Designing a minibinder against a DUF2891 domain-containing protein

A loop proline, flanked by an arginine and an aspartate, marks the site on this target, a DUF2891 domain-containing protein from Pseudomonadota. Every structure and binding change described here is predicted by computation rather than measured.

Target sequence: MTTHYPDDAAIERLARGLIERSLPKSVWTHAAHFGAALWLLRAHGLSETTRRMPSIIRAYNEATATPNTDDSGYHETITLASLRAADALLAARPGAPLHEILDELMATTMGRPDWLLAHWSKAVLFSVAARRGWVEPDLAPFQP

Starting binder, 66 residues: SEEDEEAIEAILEAFQGASDERKFDTLFALKEQAAETGDPFWQEAAEAAKEVDRQSGGDLAQLFDQ

Backbone model:
Amino acid sequence: MTTHYPDDAAIERLARGLIERSLPKSVWTHAAHFGAALWLLRAHGLSETTRRMPSIIRAYNEATATPNTDDSGYHETITLASLRAADALLAARPGAPLHEILDELMATTMGRPDWLLAHWSKAVLFSVAARRGWVEPDLAPFQP
Amino acid sequence: SEEDEEAIEAILEAFQGASDERKFDTLFALKEQAAETGDPFWQEAAEAAKEVDRQSGGDLAQLFDQ
Repeated sequence: MTTHYPDDAAIERLARGLIERSLPKSVWTHAAHFGAALWLLRAHGLSETTRRMPSIIRAYNEATATPNTDDSGYHETITLASLRAADALLAARPGAPLHEILDELMATTMGRPDWLLAHWSKAVLFSVAARRGWVEPDLAPFQP
Repeated sequence: SEEDEEAIEAILEAFQGASDERKFDTLFALKEQAAETGDPFWQEAAEAAKEVDRQSGGDLAQLFDQ
């Protein structure tokens, strides 16, 4: 099992770096996306994290030369699906260290950046509609 | 550096000729190397590969850039 972060203090620094737009783009990896999500979810819960994450990600993208357009940057369906999946794992492991939850998550199919394509076709997931709001999966039900 | 630019061009040439599966694996590996090493070479290579994919109508940038 790959170790992504050594402790929860590292995950907190990751999440704060995202929020403050100080996180280098090179370390804003797929694992980092889940790490920041886990920290925010434990700190604020799903409802508050869902409200805050769009502006957090959009601001980070603007600060790191990643345009937020109809085919680039912030993606709402991906973001919401990822938050729901991370929240379900948190709920299944109450009190567990976030860095351990992240390592387990990354060892599953969720550890691949293309993991949502099991549920959405490319045509649907990369549509303007799915980027702007929640679109239901067209290939298989998304349980979380 | 000029050596870095030549090395990135070689990576991109191999990337452009690769299957979709190999392109995905290559981009993932480049981004992992960038995160692990902090060497700007790998981040530059990853960004160049994403741009090549985007310009050819691919979807890899959308999988790695949200």

That proline is the target's Pro113, and the binder's Phe24, Phe28 and Phe64 start out against it. Each candidate edits the running best, initially the starting binder, and is compared with it.

1. L60W: good idea or bad idea for binding? Result: Good idea; predicted affinity rises sharply. Leu60, in binder helix 4, has no steady target contact, whereas tryptophan packs against the target's Leu117 and Lys122, probably because its broad ring reaches farther. The binder's Asp20 replaces its Asp59 as salt-bridge partner to that lysine, and its Lys31 gains a hydrogen bond to the backbone of target Lys25. L60W is carried forward.

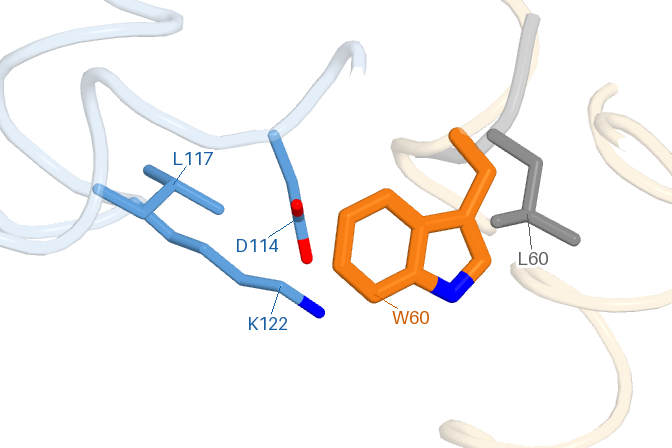
L60W, with the old side chain in gray, the new one in orange, and target Asp114, Leu117 and Lys122 in blue. Throughout, dashed lines are the polar contacts of just the one model drawn; the text follows the consensus of the predictions, so the two can differ.

2. Is binding gained or reduced with E51R? Result: Gained, in the prediction. Neither side chain at this helix 3 position contacts the target steadily. However, binder Arg54 gains a salt bridge with target Asp71 and a hydrogen bond to its backbone, while binder Asp65 and target Gly73 form a backbone-to-backbone hydrogen bond. Removing Glu51 may free Arg54 from an attraction within the helix. E51R is carried forward.

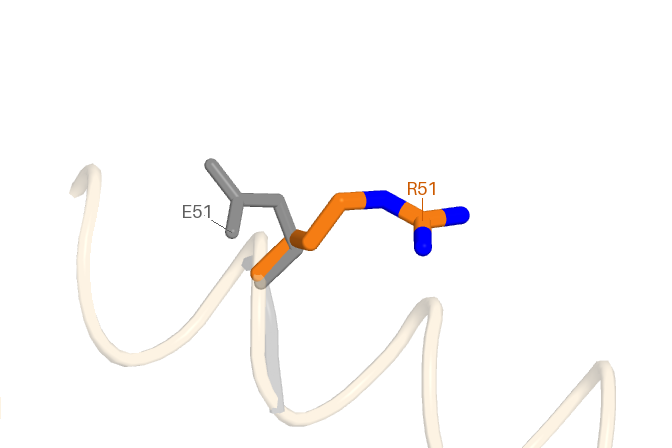
E51R, with no target residue close enough to be drawn.

3. Is the A35Q variant a stronger or weaker binder than the running best? Result: Much weaker, as modelled. Ala35, in binder helix 2, only grazes the target's Ser26, Val27 and Thr29. With glutamine, the binder cannot be placed reliably, perhaps because the longer side chain lacks room. Alanine stays.

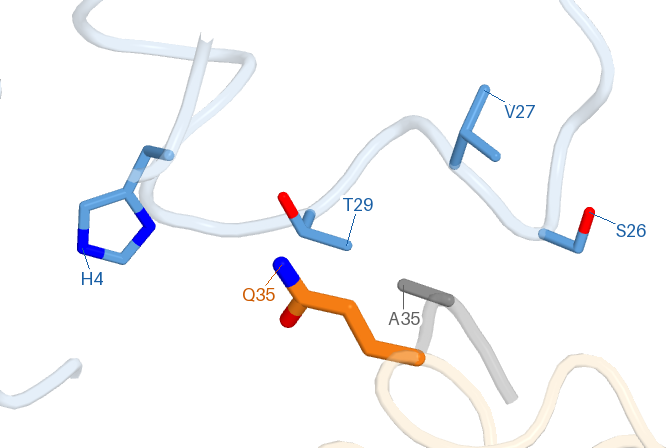
A35Q beside target His4, Ser26, Val27 and Thr29.

4. If the R54I variant were made, would its grip tighten or loosen? Result: It is expected to loosen greatly. Arg54, in binder helix 3, holds target Asp71 by both charge and hydrogen bonding. Isoleucine can do neither and finds no lasting contact, and the backbone bond between binder Asp65 and target Gly73 also disappears. The edit is dropped.

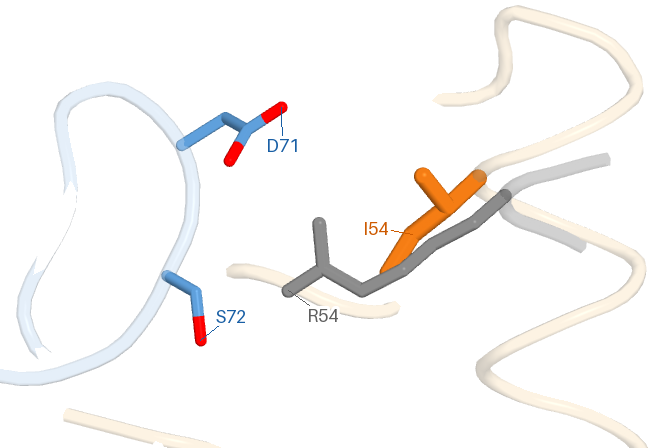
R54I with target Asp71 and Ser72.

5. Is A34L a good or bad idea for binding? Result: A bad one; computed binding drops steeply. In binder helix 2, leucine turns alanine's light touch on target Ser26 into packing, but binder Gln43 loses its contact with that serine, which suggests crowding. Binder Asp65 also leaves target Thr66, although binder Asp59 regains packing and a salt bridge with target Lys122. Ala34 is retained.

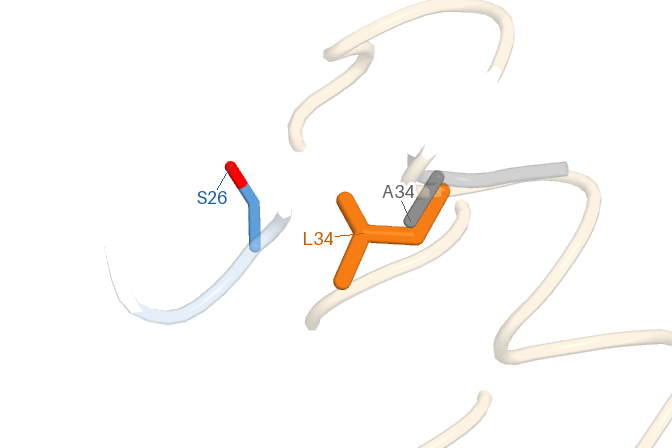
A34L next to target Ser26.

6. Does K31E increase or reduce binding? Result: It greatly reduces predicted binding. In the running best, Lys31 of helix 2 brushes target Lys25, Ser26 and Thr29. Glutamate makes no stable contact, despite the opposite charge nearby. Binder Asp65 pairs with target Lys25 and binder Asp59 meets target Lys122, but binder Arg54 loses its salt bridge to target Asp71, which may outweigh those gains. Lysine stays.

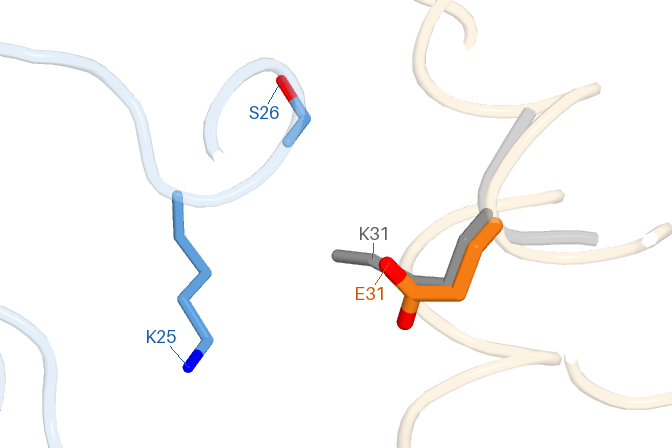
K31E near target Lys25 and Ser26.

7. Does D59W make a stronger or weaker binder than the running best? Result: A far weaker one, by prediction. Asp59, in binder helix 4, rests against target Phe126. The tryptophan variant has no dependable placement, so contacts cannot explain the loss, though excess bulk is a plausible cause. The edit is set aside.

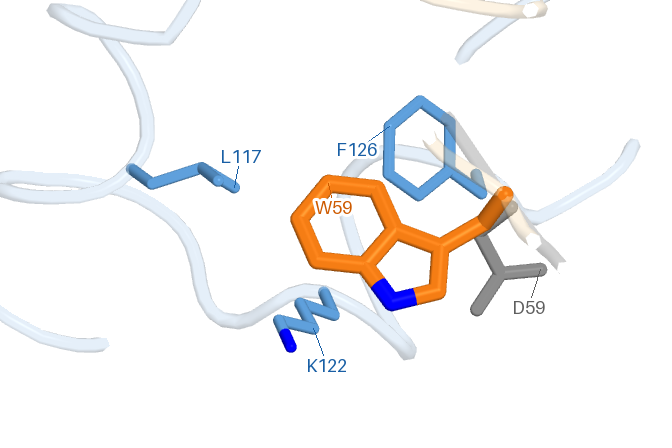
D59W with target Leu117, Lys122 and Phe126.

8. Would Q62Y tighten or loosen the binder's grip? Result: The modelled grip loosens greatly. Gln62, in binder helix 4, lies against target Asp71 and Phe126 and hydrogen-bonds to target Arg131. Tyrosine keeps the packing but loses the hydrogen bond, and binder Arg54 loses its salt bridge to Asp71. Packing alone seems insufficient here, and glutamine remains.

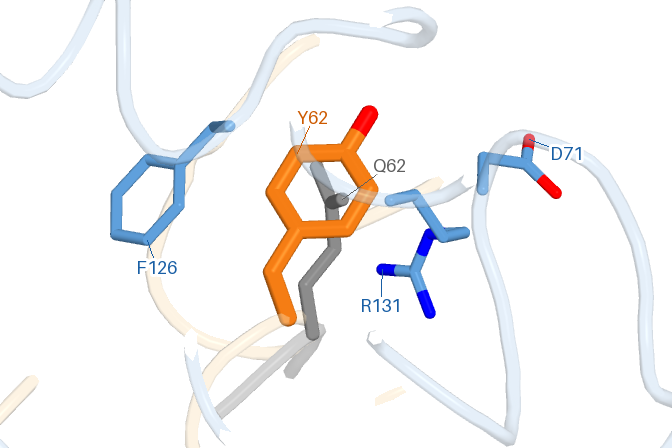
Q62Y among target Asp71, Phe126 and Arg131.

9. Q43D: good idea or bad idea? Result: Bad idea; predicted binding drops. Gln43, in binder helix 3, packs against target Ser26, which the shorter aspartate hardly reaches. The salt bridge between binder Glu47 and target Lys25 goes too, so glutamine's length may help seat this helix. Gln43 is kept.

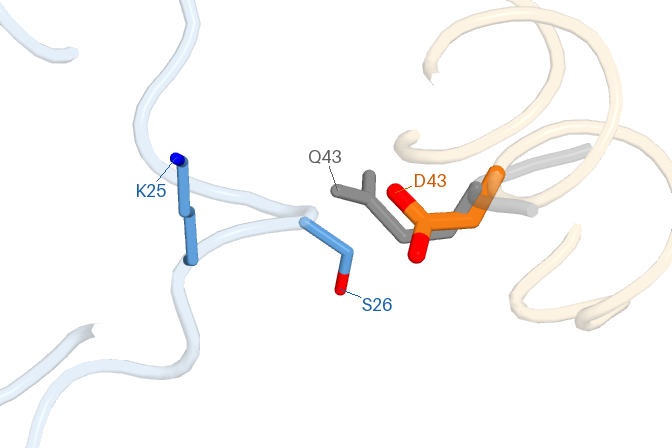
Q43D beside target Lys25 and Ser26.

10. Is binding gained or reduced with D65A? Result: Sharply reduced, as computed. Asp65, in the binder's terminal loop, contacts target Thr66 and shares a backbone hydrogen bond with target Gly73. Alanine has the same backbone, yet yields no trustworthy complex, suggesting that the aspartate side chain helps position the loop. Aspartate stays.

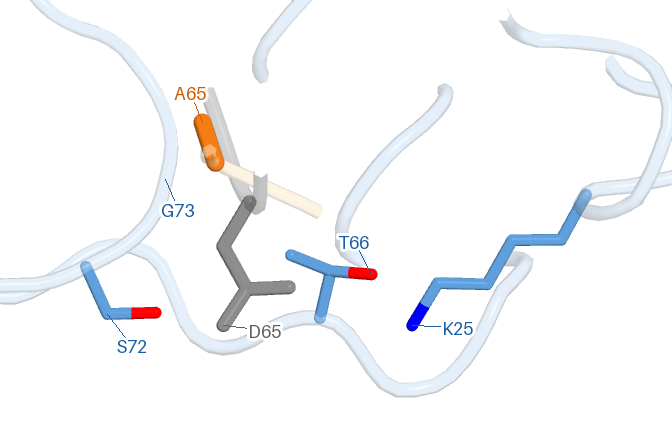
D65A laid onto the earlier design's pose, with target Lys25, Thr66, Ser72 and Gly73.

11. Is the F24W variant stronger or weaker than the running best? Result: It is predicted to bind much more weakly. Phe24, in binder helix 2, lies across the target's Arg112, Pro113 and Asp114. Tryptophan leaves the binder's position uncertain, possibly because its larger ring overfills a close fit. The edit is not kept.

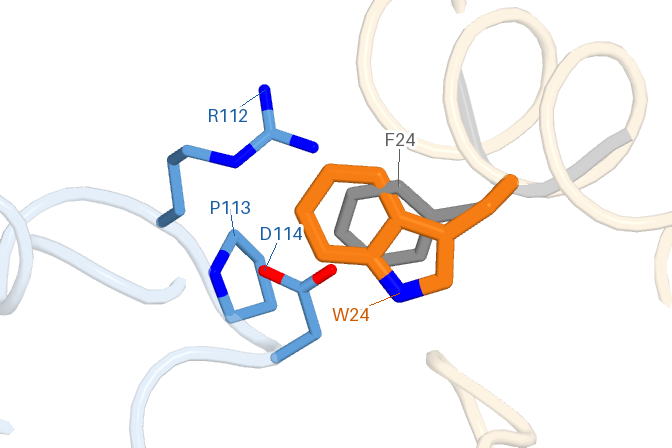
F24W overlaid on the earlier design's pose, with target Arg112, Pro113 and Asp114.

12. If the Q62R variant were made, how would its grip change? Result: It is expected to loosen. Like glutamine, arginine packs from helix 4 against target Asp71 and Phe126, but the hydrogen bond to target Arg131 now comes from the binder's backbone. Binder Leu63 also gains contact with target Pro113. Keeping some bond to Arg131 may explain why arginine costs less than tyrosine. Gln62 stays.

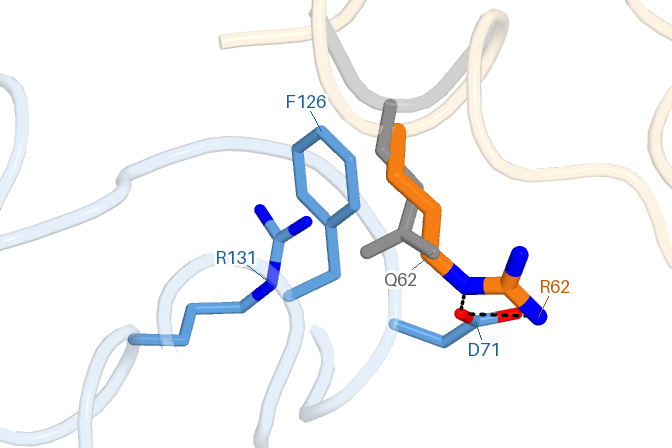
Q62R with target Asp71, Phe126 and Arg131.

13. Is L63K a good or bad idea for binding? Result: A bad one; modelled affinity falls a long way. Leu63, in binder helix 4, nestles against target Asp114 and Phe126. Lysine might in principle pair with that aspartate, but no convincing arrangement emerges, perhaps because burying a charge is costly. Leucine is retained.

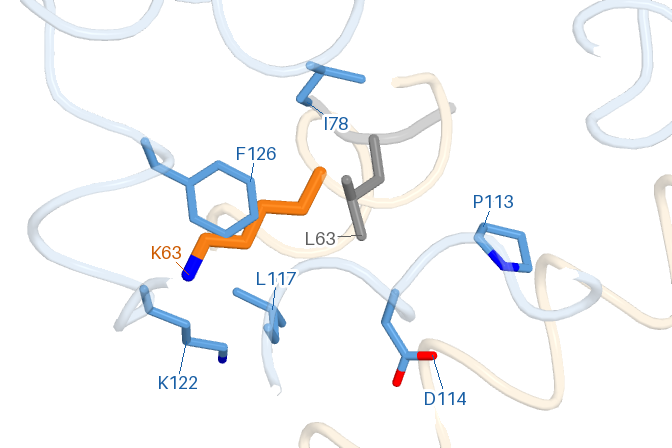
L63K laid onto the earlier design's pose, amid target Ile78, Pro113, Asp114, Leu117, Lys122 and Phe126.

14. Does R54N increase or reduce binding? Result: Computed binding is greatly reduced. Arginine reaches from binder helix 3 to both the side chain and backbone of target Asp71, whereas asparagine gives no reliable complex. Taken with the isoleucine result, this suggests a need for length and positive charge that polarity alone cannot meet. Arg54 remains.

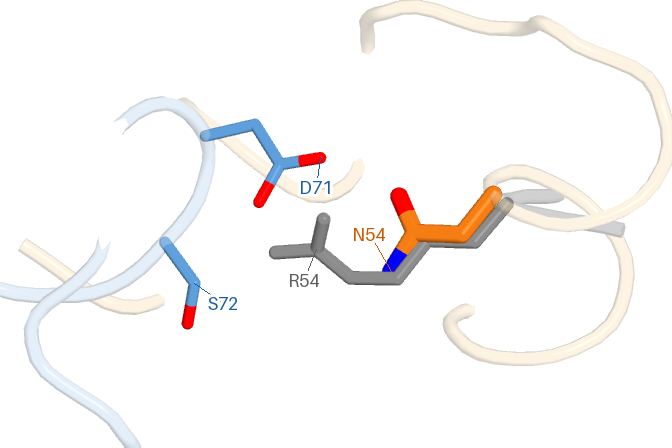
R54N near target Asp71 and Ser72.

15. Is the F28W variant a stronger or weaker binder than the running best? Result: Stronger, by prediction. Phe28, in binder helix 2, packs against target Pro113, and tryptophan covers both that proline and target Arg112. The arginine loses its contact with binder Phe24 and its salt bridge with binder Asp25, but the wider ring apparently more than compensates, as aromatic faces suit both proline and arginine. F28W is carried forward.

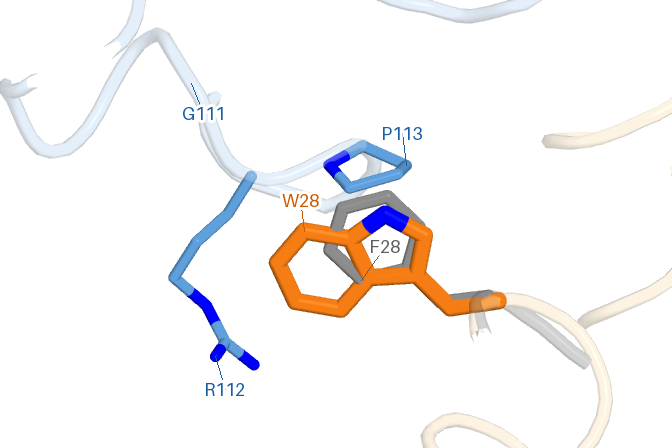
F28W beside target Gly111, Arg112 and Pro113.

16. Would F64N tighten or loosen the grip on the target? Result: The predicted grip loosens greatly. Phe64, in binder helix 4, sits against target Pro113. With asparagine the binder has no well-defined placement, probably because a small polar amide cannot replace a nonpolar ring against proline. Phenylalanine stays.

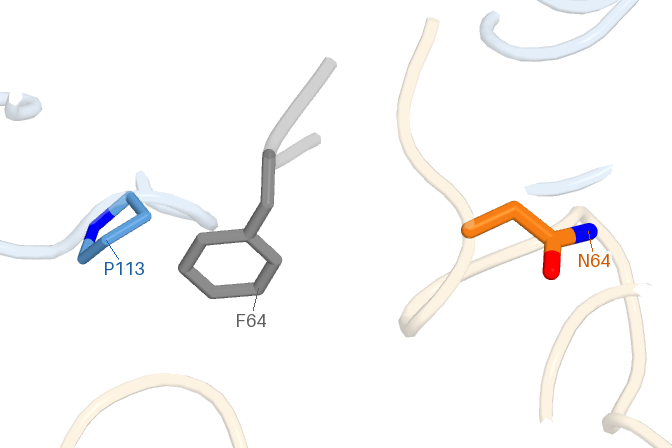
F64N overlaid on the earlier design's pose, with target Pro113.

17. W60K: good idea or bad idea for binding? Result: Bad idea; computed binding drops sharply. Tryptophan's packing from helix 4 against target Leu117 and Lys122 gives way to a positive charge near that lysine, a likely repulsion. Binder Arg54 also loses its salt bridge to target Asp71. Binder Asp59 gains packing and a salt bridge with Lys122, and binder Gln66 meets target His75, but these appear insufficient. Trp60 is kept.

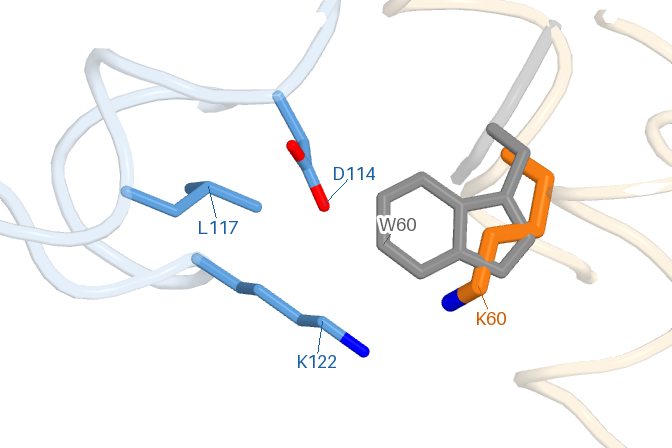
W60K with target Asp114, Leu117 and Lys122.

The best design overall is L60W+E51R+F28W. It is predicted to bind far better than the starting binder, and its interface is modelled with confidence.

Final sequence: SEEDEEAIEAILEAFQGASDERKFDTLWALKEQAAETGDPFWQEAAEAAKRVDRQSGGDWAQLFDQ

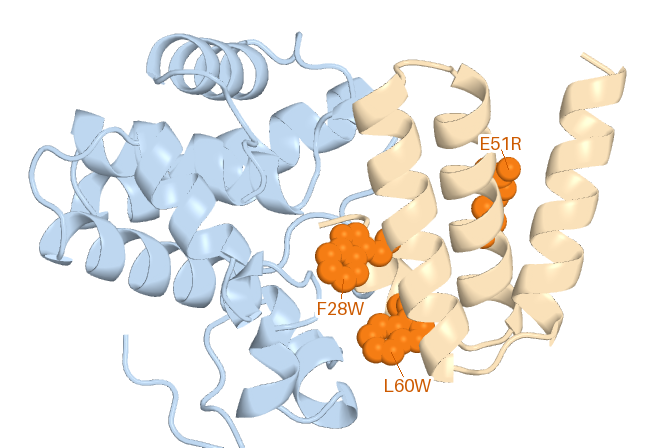
The whole final complex, with the target in pale blue, the binder in pale orange, and side chains that differ from the start as orange spheres.

What does this target want from a binder? The predictions favor aromatic rings around its Pro113, supplied by the binder's Phe24, Trp28 and Phe64. Alongside, they favor nonpolar packing, with binder Trp60 against target Leu117 and Lys122, and binder Leu63 against target Asp114 and Phe126.

Among polar contacts, they favor a long, positive side chain at binder position 54 for target Asp71, apparently helped indirectly by arginine at binder position 51. They also prefer binder Gln62 for its hydrogen bond to target Arg131, binder Gln43 against target Ser26, and binder Asp65 beside target Thr66 and Gly73.

The predictions argue against extra bulk at binder positions 24, 34, 35 and 59, acidic replacements at 31 and 43, and lysine at 60 or 63. They also disfavor shorter, uncharged side chains at 54 and 65 and a small polar one at 64. Larger rings are favored selectively, at 28 and 60, where they reach target surface that the original side chains miss.